User: A lone tryptophan sits on a strand of this target, a luciferase-like domain-containing protein, flanked by aliphatic residues. What does a nanobody need to bind there?

Target: MTTRERARAKANTQQMAQYTELWIVGHPADVAALVHTASRSGLLAYVSPPASMGGDDPRIRRYLRLRAHRTR

Starting nanobody: EVQLVESGGGLVKPGGSLRLSCAASGFTLSNYQMAWFRQAPGKEREFVSAILIFGLTLYADSVKGRFTISRDNAKNSLYLQMNSLRAEDTAVYYCARSFYVSIRPDESLYQYWGQGTLVTVSS

In silico complex, binder last:
């Protein structure tokens, strides 16, 4: 986890009343499938553009913000 | 404060069953990817199973069909039902939480770990 990711996670803990924040990590097709699943859940509030994992890692990451719970 | 506490380990004969529990505090367990890893003496820690935030479950090939991961949101707990146990299942089993969601069994993606619970499968 990068310093920027750590700082954002800390700040979002203070704002977490309605949201869970996480990163989806993997090869582009795997990430796209999981983002699609998150989108279909009705809980997806935000998804970032893809970013590299850094170094020689071929995986990408996308930041997601999910509502804590979907109620009827 | 995030805490994970495993329990349910013990001595069991080959072919037997055991259920491990992981009690979570400081967060809502169902909002995160949770996993079980294990480490046998003298070996690297290896992936056993994960449950993703949308309920998708993943298993190492060596445990598929024998182990079942599940969670109980009311108790904020993660479980591993282990059936048809074998000597090679002997290990310390760890509960882990990831800040990430991934279908890859990459230990480096998990930030919070419990203390472990020992499972010994022996005649």
């Amino acid at each position: 986890m990068t310093t920027r990711e750590r700082a954002r996670a800390k700040a979002n803990t203070q704002q977490m009343a309605q949201y869970t924040e996480l990163w989806i990590v993997g090869h582009p097709a795997d990430v796209a499938a999981l983002v699609h699943t998150a989108s279909r859940s009705g809980l997806l509030a935000y998804v970032s553009p893809p970013a590299s994992m850094g170094g020689d890692d071929p995986r990408i990451r996308r930041y997601l913000r999910l509502r804590a719970h979907r109620t009827r | 404060e995030v805490q994970l506490v495993e329990s349910g380990g013990g001595l069991v004969k080959p072919g037997g069953s055991l259920r491990l529990s992981c009690a979570a505090s400081g967060f809502t367990l169902s909002n995160y990817q949770m996993a079980w890893f294990r480490q046998a003496p003298g070996k690297e820690r290896e992936f056993v199973s994960a449950i993703l935030i949308f309920g998708l479950t993943l298993y190492a090939d060596s445990v598929k069909g024998r182990f079942t991961i599940s969670r109980d949101n009311a108790k904020n707990s993660l479980y591993l039902q282990m059936n048809s146990l074998r000597a090679e299942d002997t290990a310390v089993y760890y509960c882990a939480r990831s800040f990430y969601v991934s279908i890859r069994p990459d230990e480096s993606l998990y930030q919070y770990w419990g203390q472990g619970t020992l499972v010994t499968v022996s005649s």

Advisor: Comparing mutants with the incumbent, the best design so far, can suggest an answer. All structures and outcomes here are computed, with no experiment behind them. Numbering is sequential along each chain and follows no antibody scheme.

User: Do the nanobody edits L58Q, F99L and S102D together raise, lower or preserve binding?

Advisor: They lower it, in the prediction. CDR2 gains a polar side chain, while CDR3 loses a ring and gains a negative charge. Neither this mutant nor the starting design docks reliably, so contacts cannot explain the drop.

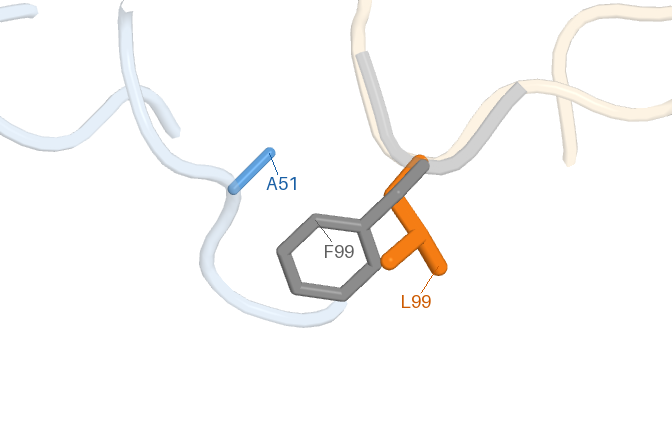
F99L near target Ala51, with the old binder laid onto the new pose, the old side chain gray, the new one orange and the target residue blue. In every panel, a dashed line is a polar contact in that particular model; the text follows the consensus of the predictions, so the two can differ.

User: Does Y32F strengthen or weaken the complex?

Advisor: It is predicted to do neither. Removing this CDR1 hydroxyl leaves the binder's placement uncertain, and the starting design remains the incumbent.

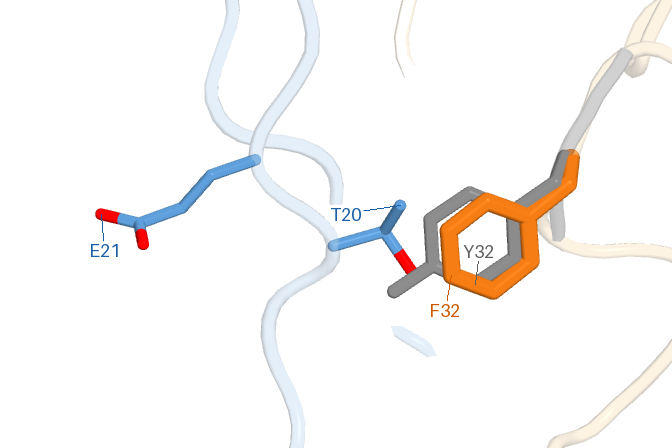
Y32F with target Thr20 and Glu21.

User: Would F54Q, F99V and R104S disrupt binding?

Advisor: Yes, predicted binding suffers. The edits remove a ring from CDR2, and a ring and a positive charge from CDR3. There is still no dependable pose from which to read a cause.

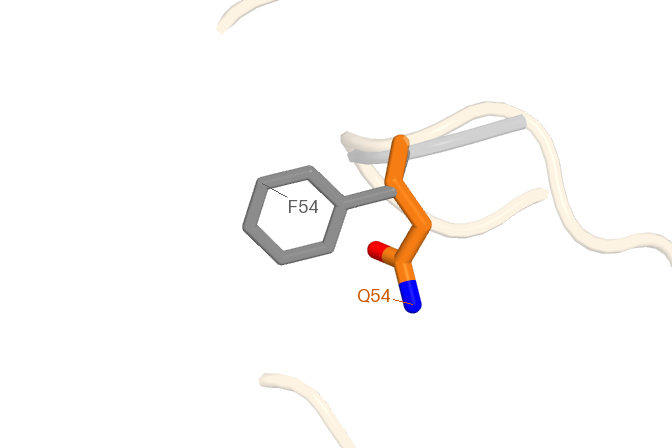
F54Q, with the old binder laid onto the new pose and no target residue near enough to draw.

User: How would you categorise F54L, F99N and V101M: affinity-enhancing, affinity-reducing or affinity-neutral?

Advisor: Affinity-enhancing, as modelled, and this mutant becomes the incumbent. A credible pose appears. In CDR3, Met101 rests against target Leu22 and Ile24, while its backbone hydrogen-bonds to the backbone of target Trp23 and Val25, much as neighbouring strands pair. In CDR2, Leu54 meets Thr37 and Ala38 on the target's helix. Binder Asn99 only grazes the strand.

Methionine is longer and more flexible than valine, so it may reach the hydrophobic side chains while leaving the backbones paired. The three edits arrive together, however, and share the credit.

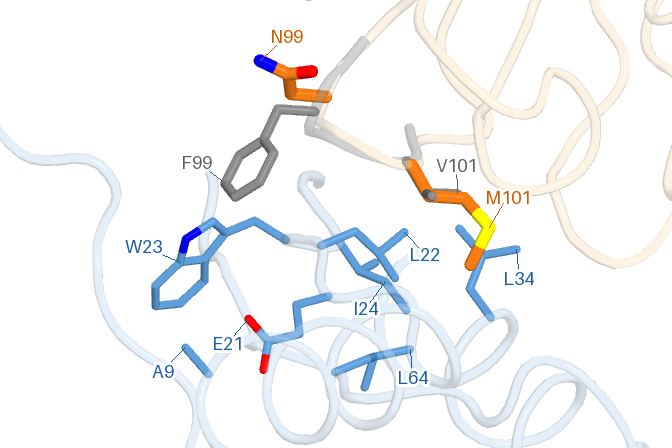
V101M and F99N with target residues including Leu22, Trp23, Ile24 and Leu34.

User: Do Q33E, Y100I and S108T make this a better binder?

Advisor: Yes, they are predicted to, and all three carry forward. In CDR3, Tyr100 lies against target Trp23 and Val25, whereas its replacement, Ile100, keeps only Val25. Glu33 in CDR1 now brushes target Leu22, and binder position 108 makes no lasting contact either way.

Elsewhere, binder Asn99 gains a backbone hydrogen bond with target Trp23, binder Ile53 shifts from target Leu22 to Thr20, and binder Asn31 loses its hydrogen bond to that threonine. The longer backbone pairing may outweigh the losses.

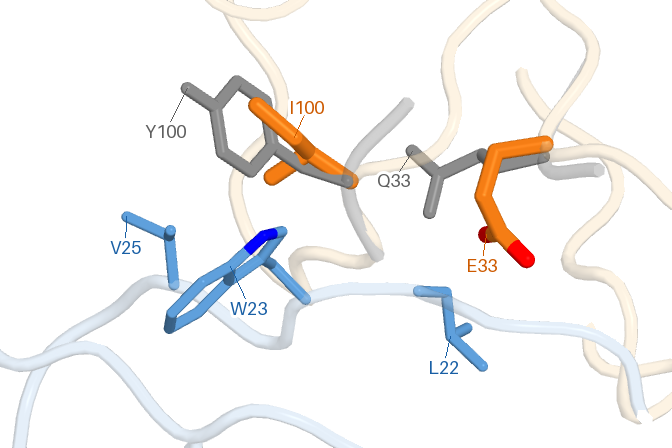
Y100I and Q33E with target Leu22, Trp23 and Val25.

User: Do L54V and T57I raise, lower or preserve binding?

Advisor: They raise predicted binding, giving a new incumbent. In CDR2, the smaller Val54 keeps leucine's contacts with target Thr37 and Ala38, while position 57 has no stable contact before or after. In CDR1, Glu33 settles against target Leu22, and Asn31 meets target Ala68 and hydrogen-bonds to the backbone of His69. A shorter side chain at the helix may let the binder sit more snugly, though neither edit is tested alone.

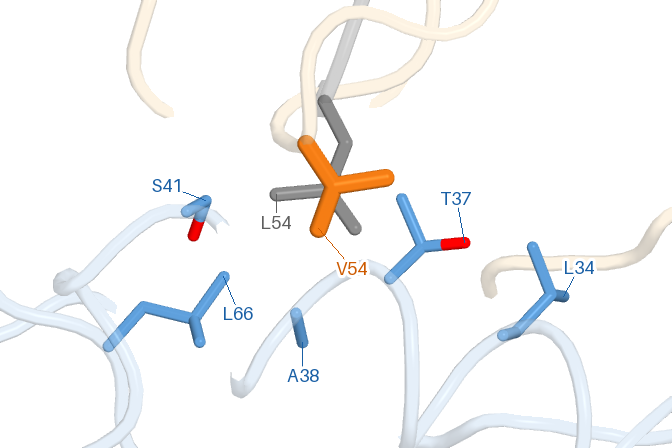
L54V with target Leu34, Thr37, Ala38, Ser41 and Leu66.

User: Do E33F and N99D strengthen or weaken the complex?

Advisor: They weaken it greatly in the model. The incumbent has Glu33 against target Leu22 and Asn99 paired with the backbone of target Trp23, but the mutant has no reliable placement. A ring at 33 might crowd the strand, or a charge at 99 might be costly to bury.

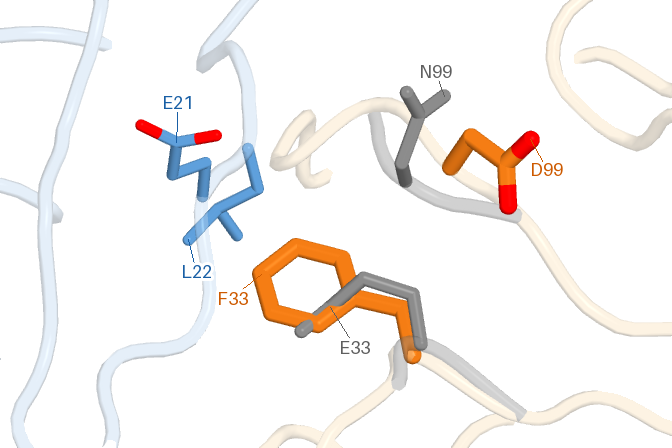
N99D and E33F laid onto the earlier pose, with target Glu21 and Leu22.

User: Would N99W disrupt binding?

Advisor: No, predicted binding looks undisturbed, and the incumbent stays. Binder Trp99 makes the same backbone hydrogen bond with target Trp23 as asparagine, which suggests that this bond can survive a very different side chain. Binder Asp106 gains a salt bridge to target Arg59, while binder Asn31 lets go of target Ala68 and His69.

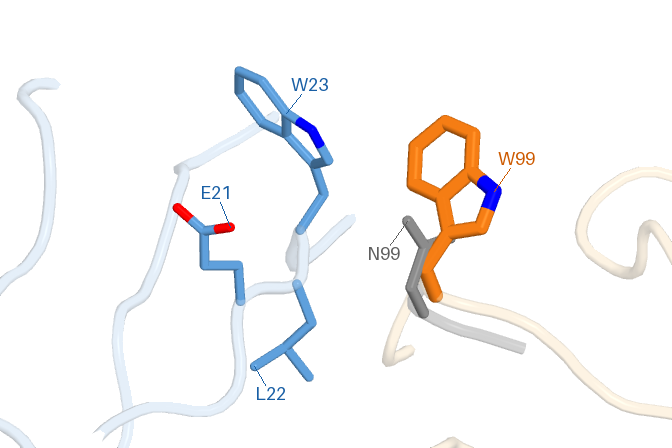
N99W with target Glu21, Leu22 and Trp23.

User: How would you categorise the effect of N99I, M101F and R104K on affinity?

Advisor: Strongly affinity-reducing, by prediction. In the incumbent, Asn99 pairs with the strand, Met101 nestles among target Leu22, Ile24 and Leu34, and Arg104 forms a salt bridge with target Asp30. The mutant cannot be placed with confidence. A rigid ring may fit poorly where methionine bends, and lysine keeps arginine's charge but not its hydrogen-bonding geometry.

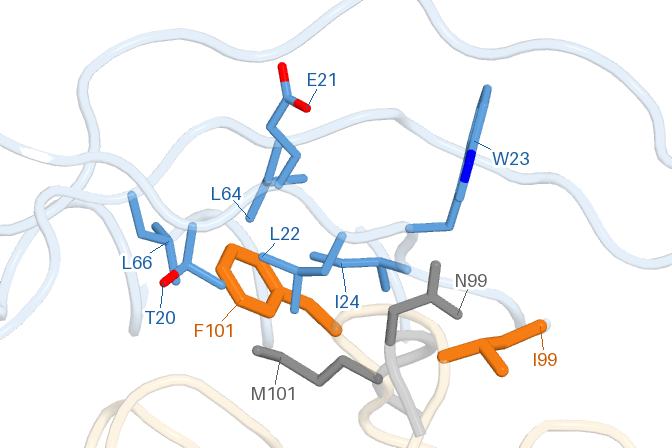
M101F and N99I laid onto the earlier pose, with target residues including Leu22, Trp23 and Ile24.

User: Do L52F, N99L and I100M make this a better binder?

Advisor: No, a far worse one is predicted. The incumbent's Leu52 skims target Leu34, its Asn99 bonds to the strand, and its Ile100 covers target Val25. All three replacements are hydrophobic, yet no convincing pose remains, so greasiness alone seems insufficient.

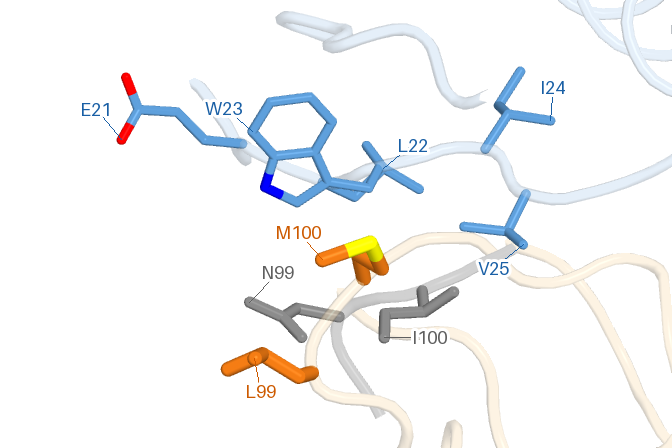
I100M and N99L laid onto the earlier pose, with target Glu21 through Val25.

User: Do I53F, I100N and I103V raise, lower or preserve binding?

Advisor: They sharply lower predicted binding. Each binder isoleucine has a packing role: Ile53 against target Thr20 and Leu66, Ile100 against Val25, and Ile103 against Asp30 and Leu34. Enlarging the first, making the second polar and shortening the third leaves the pose uncertain, perhaps by disturbing several patches at once.

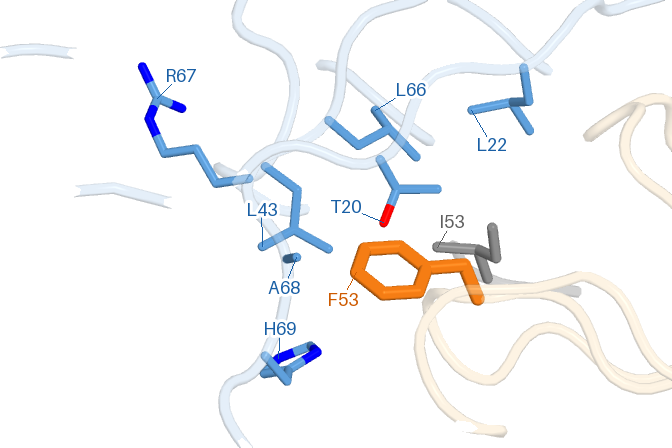
I53F laid onto the earlier pose, with target residues including Thr20, Leu43 and Leu66.

User: Does L52Y strengthen or weaken the complex?

Advisor: It strengthens the modelled complex, and this mutant becomes the incumbent. Tyr52 in CDR2 makes no persistent target contact, losing even leucine's light touch on target Leu34. The gains lie elsewhere: binder Val54 trades target Thr37 for Leu66, binder Ile100 adds target Trp23, and binder Asp106 forms a salt bridge with target Arg59. Binder Asn31 releases target Ala68 and His69. Tyrosine may help by reshaping the loops, but its own contacts do not explain the result.

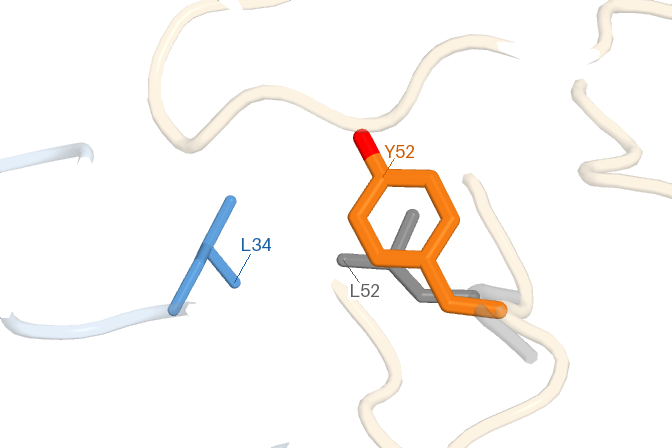
L52Y with target Leu34.

User: Would V54F and M101I disrupt binding?

Advisor: Yes, predicted binding is badly disrupted. Binder Ile101 keeps the backbone bonds and the contact with target Ile24, but lacks methionine's reach to Leu22 and Leu34. Binder Phe54 lies on target Thr37 and Ala38 without reaching Leu66, and binder Glu33 comes away from target Leu22. This suggests that backbone pairing needs the surrounding packing, although the two edits cannot be separated.

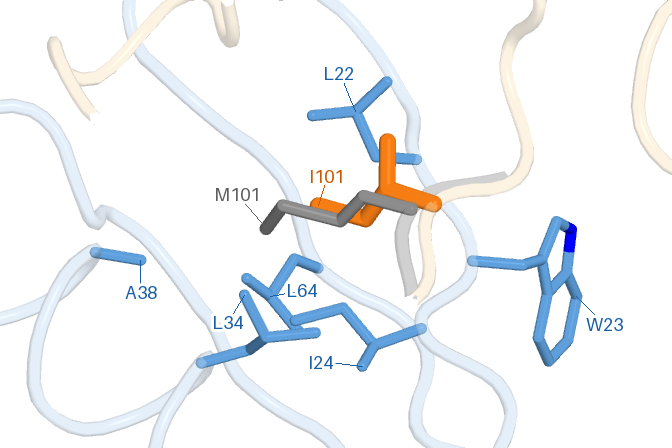
M101I with target residues including Leu22, Ile24 and Leu34.

User: Are N31Y, I53V and V54T affinity-enhancing, affinity-reducing or affinity-neutral?

Advisor: Affinity-reducing, by a large computed margin. The incumbent's Asn31 hardly meets target Thr20, but its Ile53 and Val54 both lean on target Leu66, with Val54 also on Ala38. The mutant has no trustworthy pose. Trimming one side chain and adding a hydroxyl to the next may spoil that nonpolar patch, and the bulky tyrosine could also contribute.

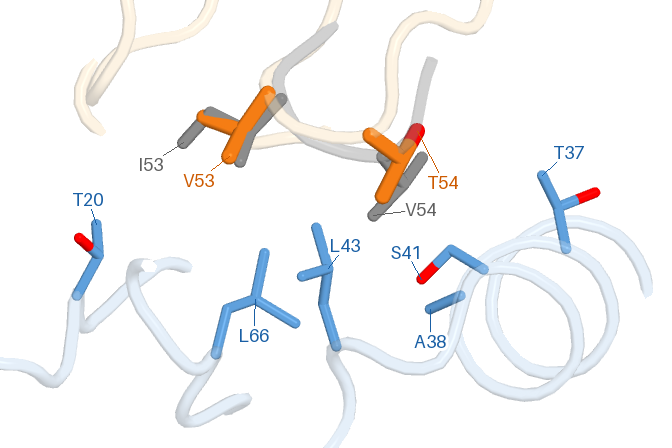
V54T and I53V laid onto the earlier pose, with target residues including Thr20, Ala38 and Leu66.

User: Do M101Y and D106Y make this a better binder?

Advisor: No, it is expected to be much worse. The edits put a large ring with a hydroxyl where binder Met101 fits among aliphatic side chains, and remove the charge that pairs with target Arg59. Either could explain why the mutant no longer docks clearly.

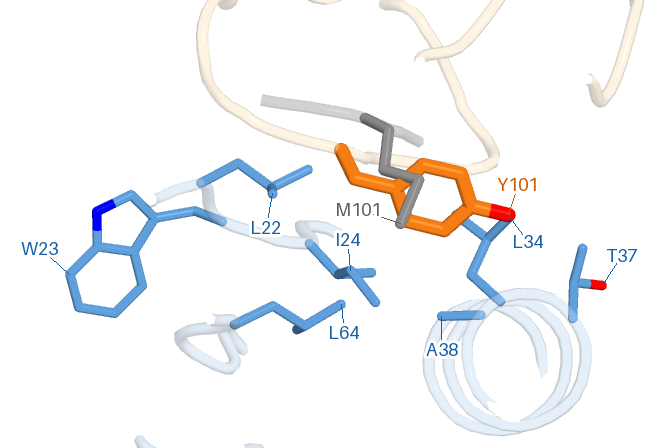
M101Y laid onto the earlier pose, with target residues including Leu22, Ile24 and Leu34.

User: Do E33Q, V54F and M101V raise, lower or preserve binding?

Advisor: They lower it steeply in the prediction. These edits restore the starting residues at three binder positions that together cover target Leu22, Ile24, Leu34, Ala38 and Leu66. As at the start, the pose is unresolved, so the other retained edits apparently cannot compensate.

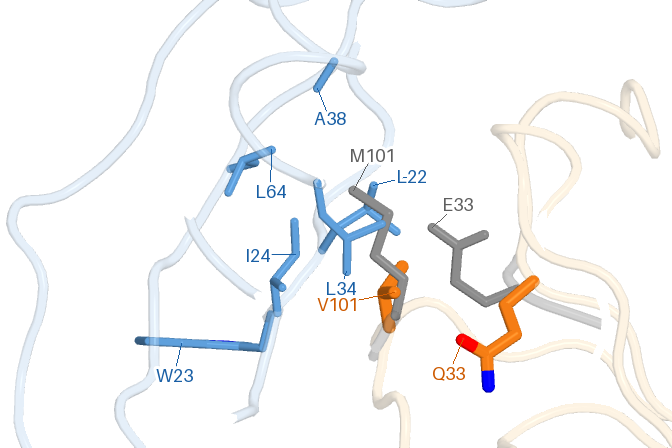
M101V and E33Q with target residues including Leu22, Ile24 and Leu34.

User: Do E33Y, N99V and D106E strengthen or weaken the complex?

Advisor: They severely weaken the predicted complex. The incumbent uses these positions to touch target Leu22, pair with Trp23 and bridge to Arg59, and the mutant has no settled placement. Added bulk at 33, branching at 99 or a longer acid at 106 could each interfere, but the contacts cannot say which.

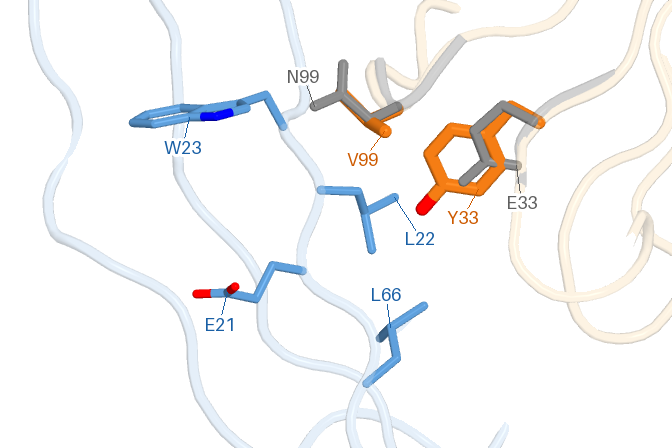
E33Y and N99V laid onto the earlier pose, with target Glu21, Leu22, Trp23 and Leu66.

User: Which design comes out best overall?

Advisor: The incumbent established by L52Y, which has a confidently modelled interface and far better predicted binding than the start. It carries Q33E, L52Y, F54V, T57I, F99N, Y100I, V101M and S108T.

Final nanobody: EVQLVESGGGLVKPGGSLRLSCAASGFTLSNYEMAWFRQAPGKEREFVSAIYIVGLILYADSVKGRFTISRDNAKNSLYLQMNSLRAEDTAVYYCARSNIMSIRPDETLYQYWGQGTLVTVSS

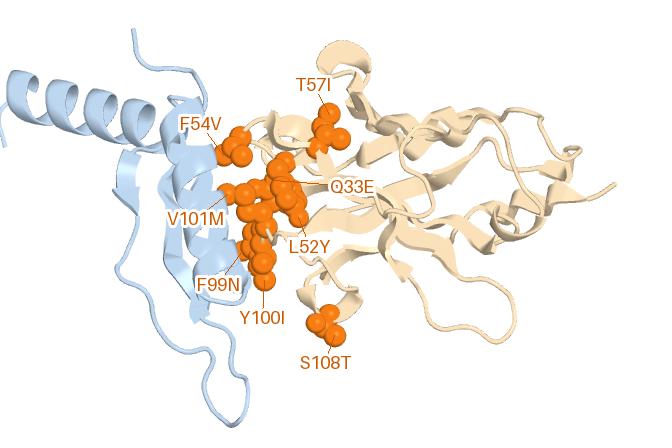
The whole final complex, with the target pale blue, the binder pale orange and side chains that differ from the start as orange spheres.

User: What does this target want from a binder?

Advisor: The predictions favor a CDR3 that pairs with the target's backbone at Trp23 and Val25, through binder Asn99, Met101 and Ser102. Around that pairing, they favor aliphatic packing: flexible methionine at 101 reaching target Leu22, Ile24 and Leu34, isoleucine at 100 against Trp23 and Val25, isoleucine at 103 against the helix, and leucine at 109 on Val25.

In CDR2, they favor modest nonpolar side chains at 53 and 54 over target Leu66 and Ala38, with tyrosine at 52 apparently helping indirectly. Binder Glu33 adds packing against target Leu22, while binder Arg104 and Asp106 complement the charges of target Asp30 and Arg59.

The predictions disfavor mutants with rings or branched side chains in place of Met101, rings at 33, or phenylalanine or polar residues at 54. Position 99 accepts asparagine or tryptophan, while mutants with aliphatic residues or aspartate there fare poorly. These warnings all come from combined edits, so none convicts a single residue.